Nanobody design against a PqqD family protein

The target was a PqqD family protein from Alphaproteobacteria, or possibly one domain of it. The binding site combined an exposed strand and its flanking loops with a neighbouring helical surface. All structures and outcomes described here were computed, and none was tested by experiment.

Target sequence: MIRWRRHPEAQATELDGEAFLVRRDRDAILHLNPTATALWRALDEPTSRDELVDVFALAYPEEPADRLTGDLDRALAALVADGMVTTDDE

Starting nanobody (VHH): QVKLQESGGGLVQPGESLTLSCAVSVRGLILSAMGWYRQAPGKQREMVASIAYGGATKYLDSVKGRFTVSRDNTKNTVKLQMNSLKPEDTAIYYCNAVHDAAGISIYYWGQGTQVTVSS

Folding the sequences together gives this model.
């Protein structure tokens, strides 16, 4: 089972419901809109994709399921690519 | 990894011109915006100029008409033509690039190049 988790070196500051993510060893700042911030908050503990889908389906019941999961997968991929989130296979 | 390398800074006299250039080492990413920020000693970093992928520009009011930003989307380079330079333009100039994906805006920063306009 693959779990997504916050990178231990990632630091977050929230302003007006939107997170800003940095790492001291990187020259990038990630600005998360409210939906992406909700994803970051949900990763307070290592979390599986199915758990994230369930959380977002409850939060956004009006969204088509394929759009919701597609946006989730793209947001996770972006967070991984810039080193803010990692995966564990247990 | 995305890397930004600024060049073109230096020491000039008031009224002279400089061109700043920034090469962004990126593969497979569209940069939704590129631009320039500056920071003078003891001051906050401020946006000087930005240019969107489609060519739309924004400028700090105090540089309008003197500075021109441009980008080459094929080479992922951004340039700042700085004309009629004033001592108040003295600062470290930082290249900036932005990638947008899935509700996340990723801001990449260069290390900066010094521009000094002597009085």
């Amino acid at each position: 089972m693959i779990r997504w988790r916050r990178h231990p070196e990632a630091q977050a500051t929230e302003l007006d419901g939107e997170a800003f993510l940095v790492r001291r060893d990187r020259d990038a700042i990630l600005h998360l809109n409210p939906t992406a911030t909700a994803l970051w908050r949900a990763l307070d503990e290592p979390t599986s994709r199915d758990e994230l889908v369930d959380v977002f389906a409850l939060a956004y019941p009006e969204e088509p399921a394929d759009r919701l999961t597609g946006d989730l997968d793209r947001a996770l991929a972006a967070l991984v690519a810039d080193g803010m989130v990692t995966t564990d296979d247990e | 990894q995305v890397k930004l390398q600024e060049s073109g800074g230096g020491l000039v006299q008031p009224g002279e011109s400089l061109t700043l250039s920034c090469a962004v080492s990126v593969r497979g990413l569209i940069l939704s915006a590129m631009g320039w920020y500056r920071q003078a000693p003891g001051k906050q970093r401020e946006m000087v100029a930005s240019i969107a992928y489609g060519g739309a520009t924004k400028y700090l009011d105090s540089v309008k008409g003197r500075f021109t930003v441009s980008r080459d989307n094929t080479k992922n380079t951004v340039k700042l033509q700085m004309n009629s330079l004033k001592p108040e333009d003295t600062a470290i100039y930082y290249c900036n690039a932005v990638h947008d994906a899935a509700g996340i805006s990723i801001y990449y920063w260069g290390q900066g190049t010094q521009v000094t306009v002597s009085s």

Residues are numbered sequentially along each chain, without an antibody numbering scheme. In the starting design, the binder's CDR3 ran alongside the target strand. Binder residues G103, S105, Y107 and framework W109 made backbone hydrogen bonds with target N33, H31, I29 and D27, respectively. Binder A102 lay against target R74 and A75, and I104 sat among target L30, L32, A36, A75 and L79. Binder I106 touched target L30 and D82, while Y108 rested on target A28 and hydrogen-bonded to D82. Each trial mutated the baseline, the best binder up to that point, and was compared with it.

Trial 1 made the CDR3 mutation A101V, and the complex was predicted to strengthen. The alanine had only grazed target A78, whereas the valine packed against the helical residue R74. Its extra methyl groups probably helped by reaching that surface, even though binder Y107 lost its side-chain packing on target I29 and H31. A101V was carried into the baseline.

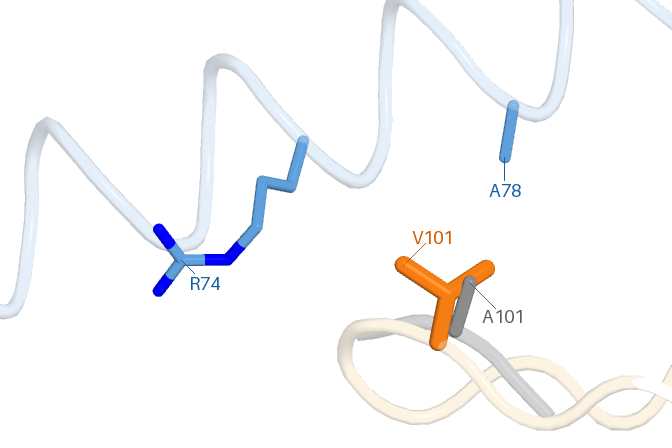
A101V beside target R74 and A78, with the old side chain in gray, the new one in orange and target residues in blue. Only one of the repeated predictions is pictured each time, with dashes for its possible hydrogen bonds; some don't hold up in repeat predictions, and the text doesn't count them.

Trial 2 combined S105V and Y107M in CDR3, which seemed to leave predicted affinity much lower. The original residues had paired through their backbones with target H31 and I29. The variant could not be placed reliably on the target, so there were no new contacts to interpret, and neither mutation could be singled out. The baseline was kept.

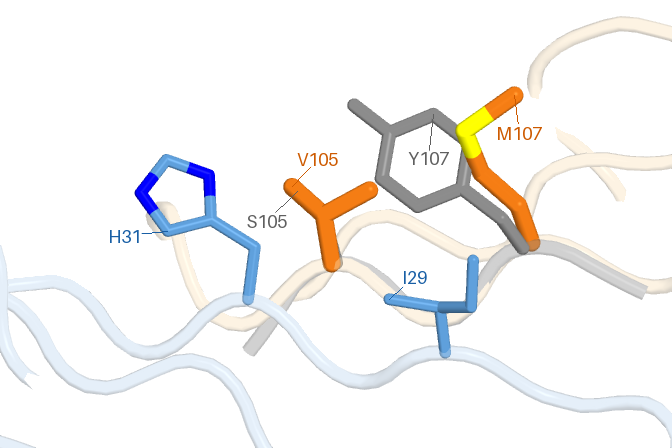
S105V and Y107M near target I29 and H31, with the variant laid onto the earlier design's pose.

In trial 3, the S105R and I106P variant was predicted to be a far weaker binder than the baseline. R105 kept the backbone bond to target H31, and P106 still touched target L30 and D82, but binder W109 lost its backbone bond to target D27. Proline restricts the backbone and may have distorted the strand pairing, although the arginine could also have been responsible. Both were dropped.

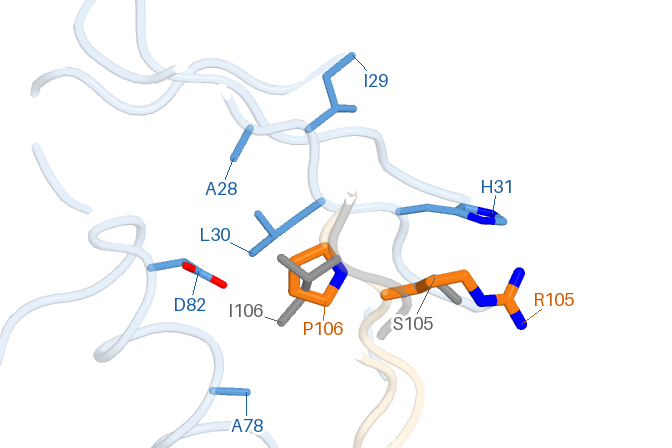
S105R and I106P with target A28 to H31, A78 and D82.

Trial 4 paired S105Y with I106L, and the modelled complex weakened sharply. Before the change, binder S105 had bonded to the backbone of target H31 and I106 had rested on target L30 and D82. Afterwards, no dependable binding arrangement emerged. The pair added bulk at one position and moved a side-chain branch at the next, and this trial could not separate those effects. The baseline stood.

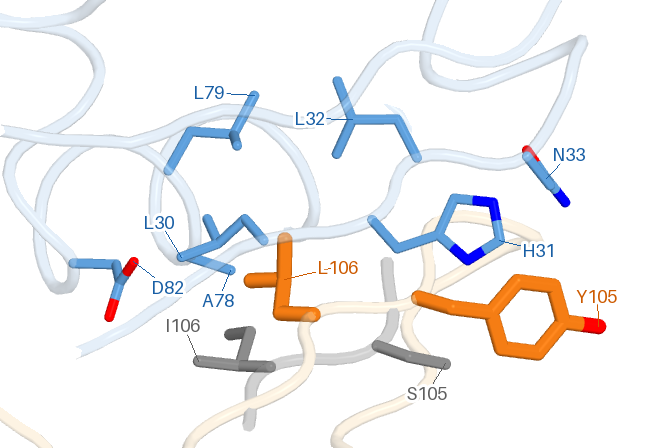
S105Y and I106L with target L30 to N33, A78, L79 and D82.

Trial 5 tested S105L alone, and it appeared to leave predicted affinity much lower. Leucine made the same backbone bond to target H31 as serine, so the contacts did not explain the loss. Since valine, arginine and tyrosine had also appeared here in poor variants, the position may need a small or hydroxyl-bearing residue as compact as serine. S105 was retained.

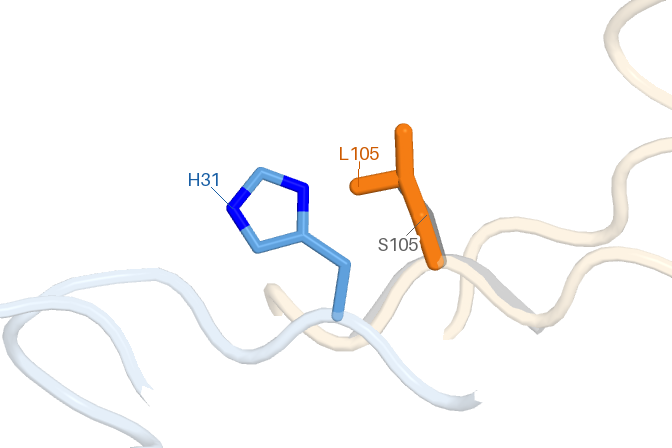
S105L next to target H31.

In trial 6, the variant with A33T in CDR1 and H99K in CDR3 was predicted to bind more strongly than the baseline. Binder position 33 had no lasting contact with the target as either alanine or threonine. H99 had none either, but the longer, positively charged K99 formed a salt bridge with target D82. That charge pairing was the likelier source of the gain, although the mutations were not tested separately. Both entered the baseline.

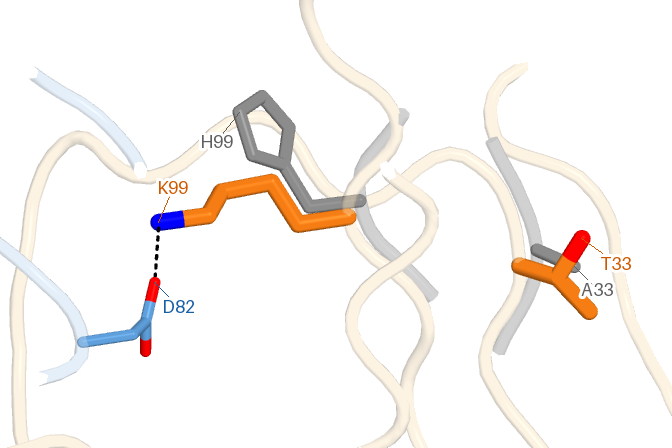
H99K and A33T, shown with target D82.

Trial 7 introduced I104V and Y107F, which greatly weakened the predicted complex. The shorter V104 still touched target L30 and L32 but no longer reached A36, A75 or L79. F107 kept the backbone bond to target I29 and added packing there, and binder V101 settled against target R74 and A78. Those gains did not rescue the variant, suggesting that an underfilled hydrophobic pocket was costly, though Y107F may have contributed. Neither mutation was kept.

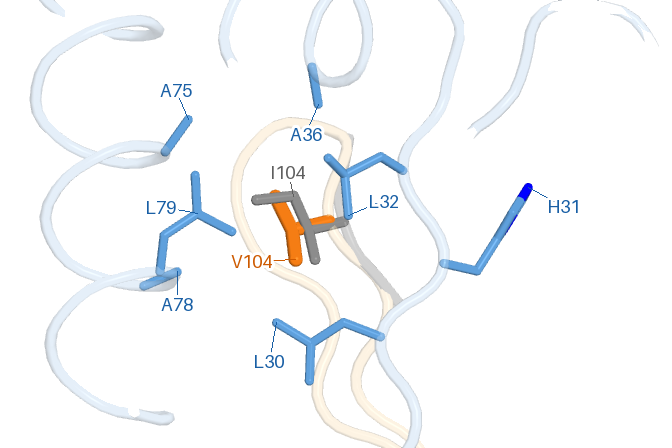
I104V among target L30, H31, L32, A36, A75, A78 and L79.

Trial 8 combined V101I and Y108N, and predicted affinity came out lower. V101 only brushed target R74 and A78 in this baseline, while I101 packed on A78. Y108 had covered target A28 and D82 and hydrogen-bonded to D82, but the small N108 hardly reached D27 and A28. Binder Y107 gained packing on target I29, while framework Q1 lost its contact with target R26 and Q111 its hydrogen bond to D27. Removing the tyrosine plausibly outweighed the added packing, and the baseline was unchanged.

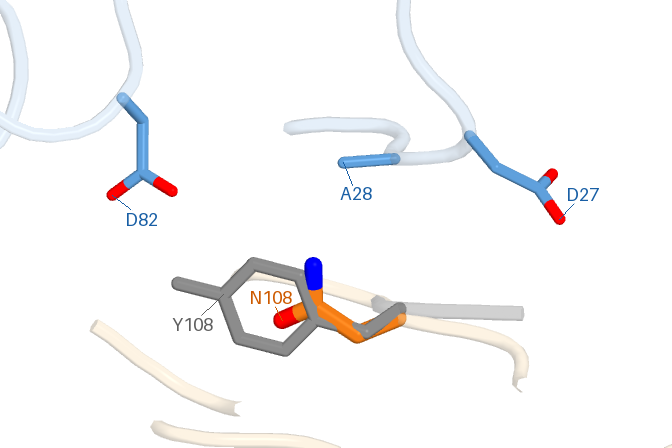
Y108N near target D27, A28 and D82.

In trial 9, the I106L variant was computed to be a much weaker binder than the baseline. Isoleucine had lain against target L30 and D82, whereas the leucine variant gave no trustworthy docked structure. The two residues are the same size, so shape presumably mattered. Isoleucine branches at the beta carbon, which favors an extended strand, while leucine branches farther out. I106 stayed.

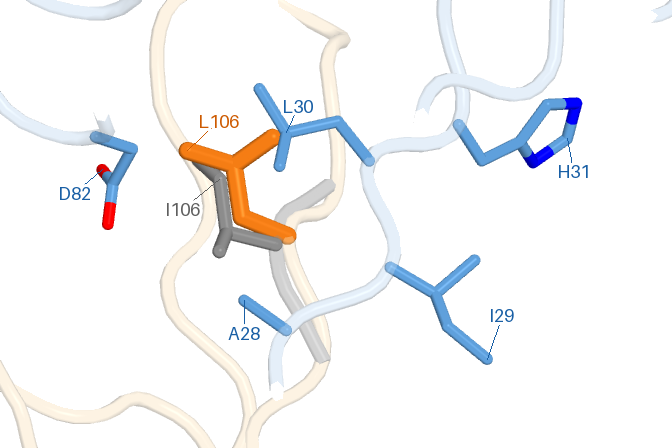
I106L near target A28 to H31 and D82, with the variant laid onto the earlier design's pose.

Trial 10 made Y108D, and the complex was predicted to weaken severely. The mutation replaced the tyrosine's packing and hydrogen bond with a negative charge close to target D82, so repulsion probably compounded the loss of the ring. The binder also lost the K99 salt bridge to D82, the W109 backbone bond to target D27 and the Q1 contact with target R26. A new salt bridge from binder R45 to D27 did not compensate, nor did packing of V101 on target A78 and W109 on I29. The mutation was dropped.

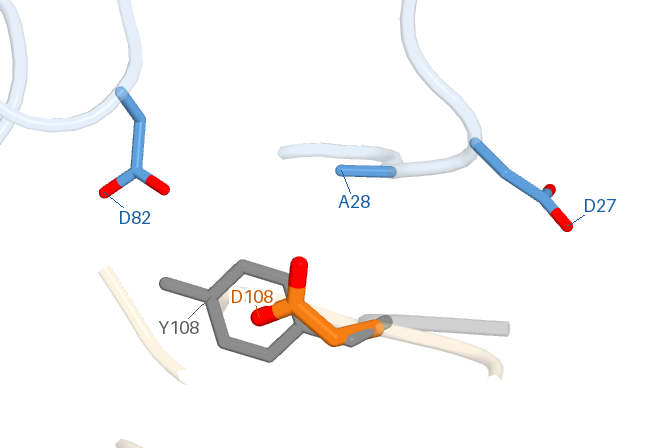
Y108D with target D27, A28 and D82.

Trial 11 paired I104M with Y107Q, which seemed to leave expected affinity far lower. I104 had filled the pocket between the target's strand and helices, and Y107 had paired with the backbone of target I29. The variant's position on the target was too uncertain to read contacts from. Flexible methionine may have suited the pocket poorly, but the loss of the aromatic ring at 107 could not be excluded. The baseline was kept.

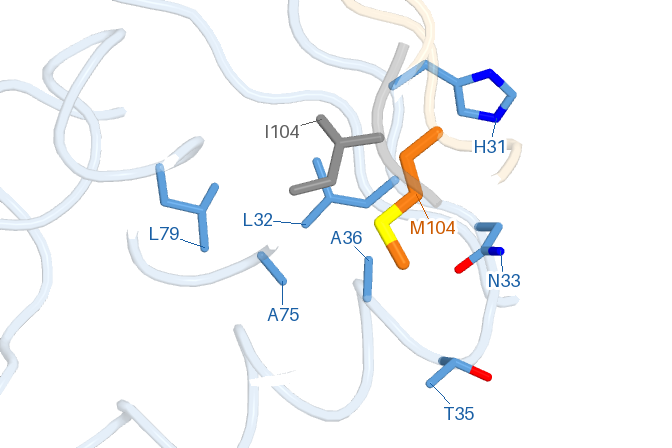
I104M near target L32, A36, A75 and L79, with the variant laid onto the earlier design's pose.

In trial 12, the Y107W and Y108R variant was a weaker predicted binder than the baseline. W107 preserved the backbone bond to target I29. R108 formed a salt bridge with target D82 in place of the tyrosine's packing and hydrogen bond, but binder K99 lost its own bridge to D82, and Q1 left target R26. The arginine apparently displaced an existing charge pair while giving up the ring's contacts. The tryptophan's effect was not isolated, and neither mutation was adopted.

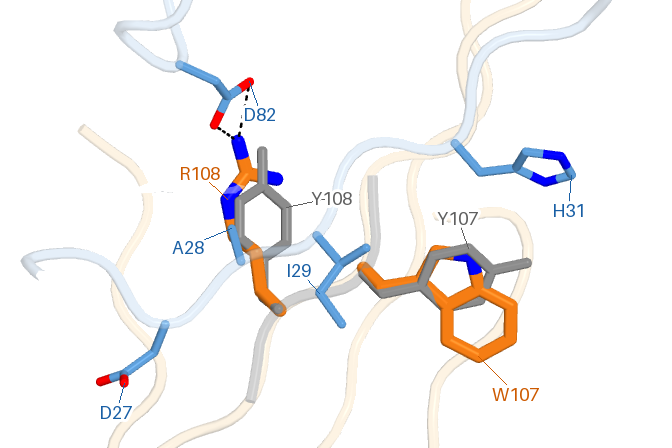
Y107W and Y108R with target D27, A28, I29, H31 and D82.

Trial 13 made T33I in the binder's CDR1, and the modelled complex held about as well as before. Neither residue had a consistent contact with the target, which probably explained why exchanging a hydroxyl for a hydrophobic group mattered so little. T33 remained in the baseline.

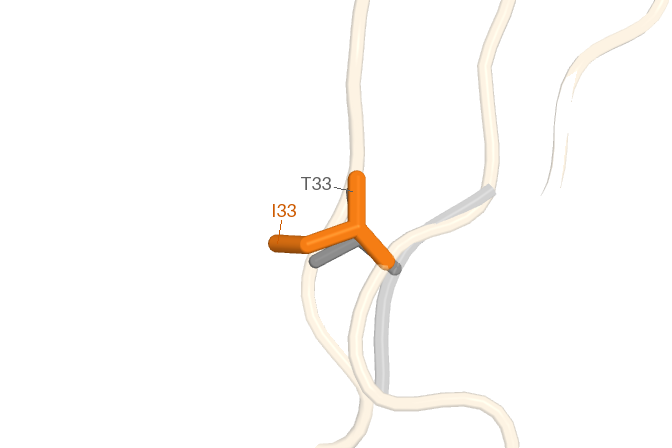
T33I, with no target residue close enough to be drawn.

Trial 14 combined G103F and Y108Q, and predicted affinity fell steeply. F103 kept the glycine's backbone bond to target N33 and added packing on N33, T35, A36 and D71, but binder I104 lost contact with A36. Q108 touched target A28 without engaging D82, and the K99 salt bridge and the Q1 contact with target R26 disappeared. Binder R45 and W109 gained contacts with target D27, and V101 with A78. The added contacts apparently could not replace those lost around the pocket and D82, and both mutations were dropped.

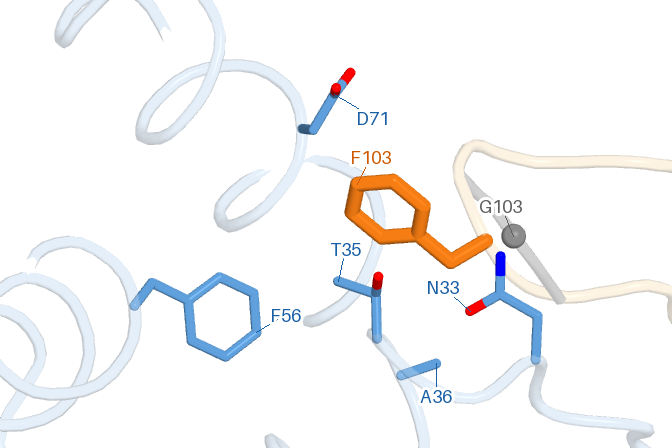
G103F with target N33, T35, A36, F56 and D71.

In trial 15, the variant with Y53L in CDR2 and I106T in CDR3 was predicted to be a stronger binder than the baseline. Binder position 53 made no stable target contact before or after. T106 kept the isoleucine's packing on target L30 and D82 and added a hydrogen bond to D82, while binder V101 gained packing on target A78. Threonine retains the beta branch that leucine and proline lacked and offers a hydroxyl to the aspartate, making it the more likely contributor, though it was not tested alone. Both mutations were carried forward.

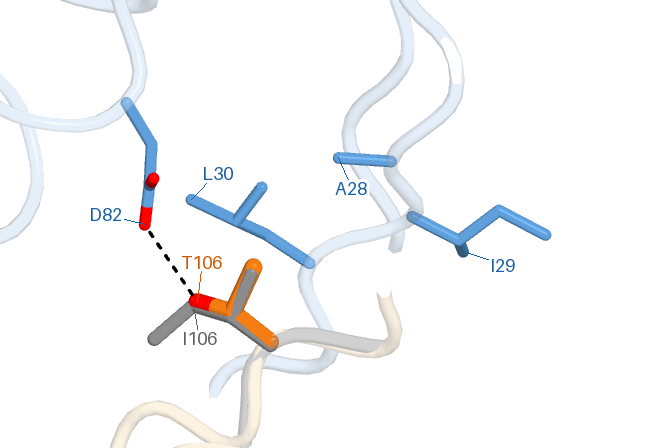
I106T with target A28, I29, L30 and D82.

Trial 16 introduced S105K and Y108I, and the predicted complex weakened greatly. K105 maintained the backbone bond to target H31, but I108 only skimmed target D27 and A28, losing the tyrosine's packing and its hydrogen bond to D82. Either mutation could have been responsible, since every earlier variant at either position had also fared worse. The baseline was retained.

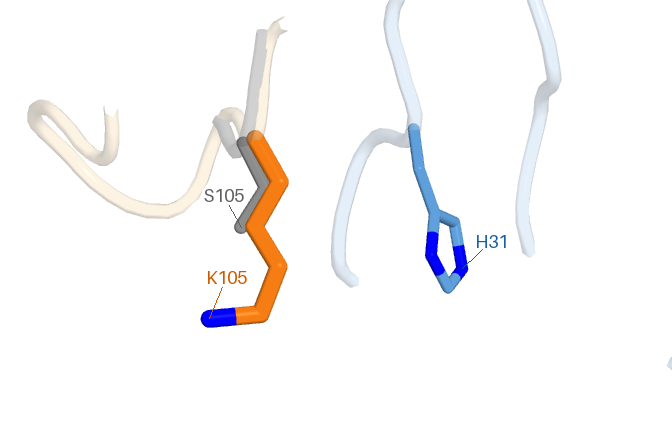
S105K next to target H31.

The best design came from trial 15 and carried A33T, Y53L, H99K, A101V and I106T. It was predicted to bind far better than the starting nanobody, with a confidently modelled interface.

Final sequence: QVKLQESGGGLVQPGESLTLSCAVSVRGLILSTMGWYRQAPGKQREMVASIALGGATKYLDSVKGRFTVSRDNTKNTVKLQMNSLKPEDTAIYYCNAVKDVAGISTYYWGQGTQVTVSS

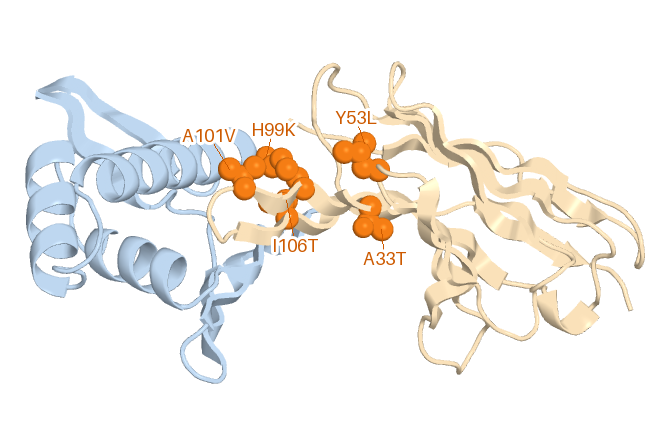
The final complex, with the target in pale blue, the binder in pale orange and side chains that differ from the start as orange spheres.

Overall, the predictions favored a binder that paired with the target strand through the backbones of G103, S105, Y107 and W109. They favored isoleucine at binder position 104 to fill the pocket of target L30, L32, A36, A75 and L79, with A102 and V101 covering the helix at R74, A75 and A78. Target D82 was best served by a positive charge from K99 and hydrogen bonds from a beta-branched T106 and an aromatic Y108.

The predictions argued against enlarging binder S105, placing leucine at 106 or replacing Y108, especially with an acidic residue beside target D82. Variants that altered G103, I104 or Y107, or put proline at 106, also fared poorly, but always alongside a second mutation, so the case for avoiding those changes was less direct.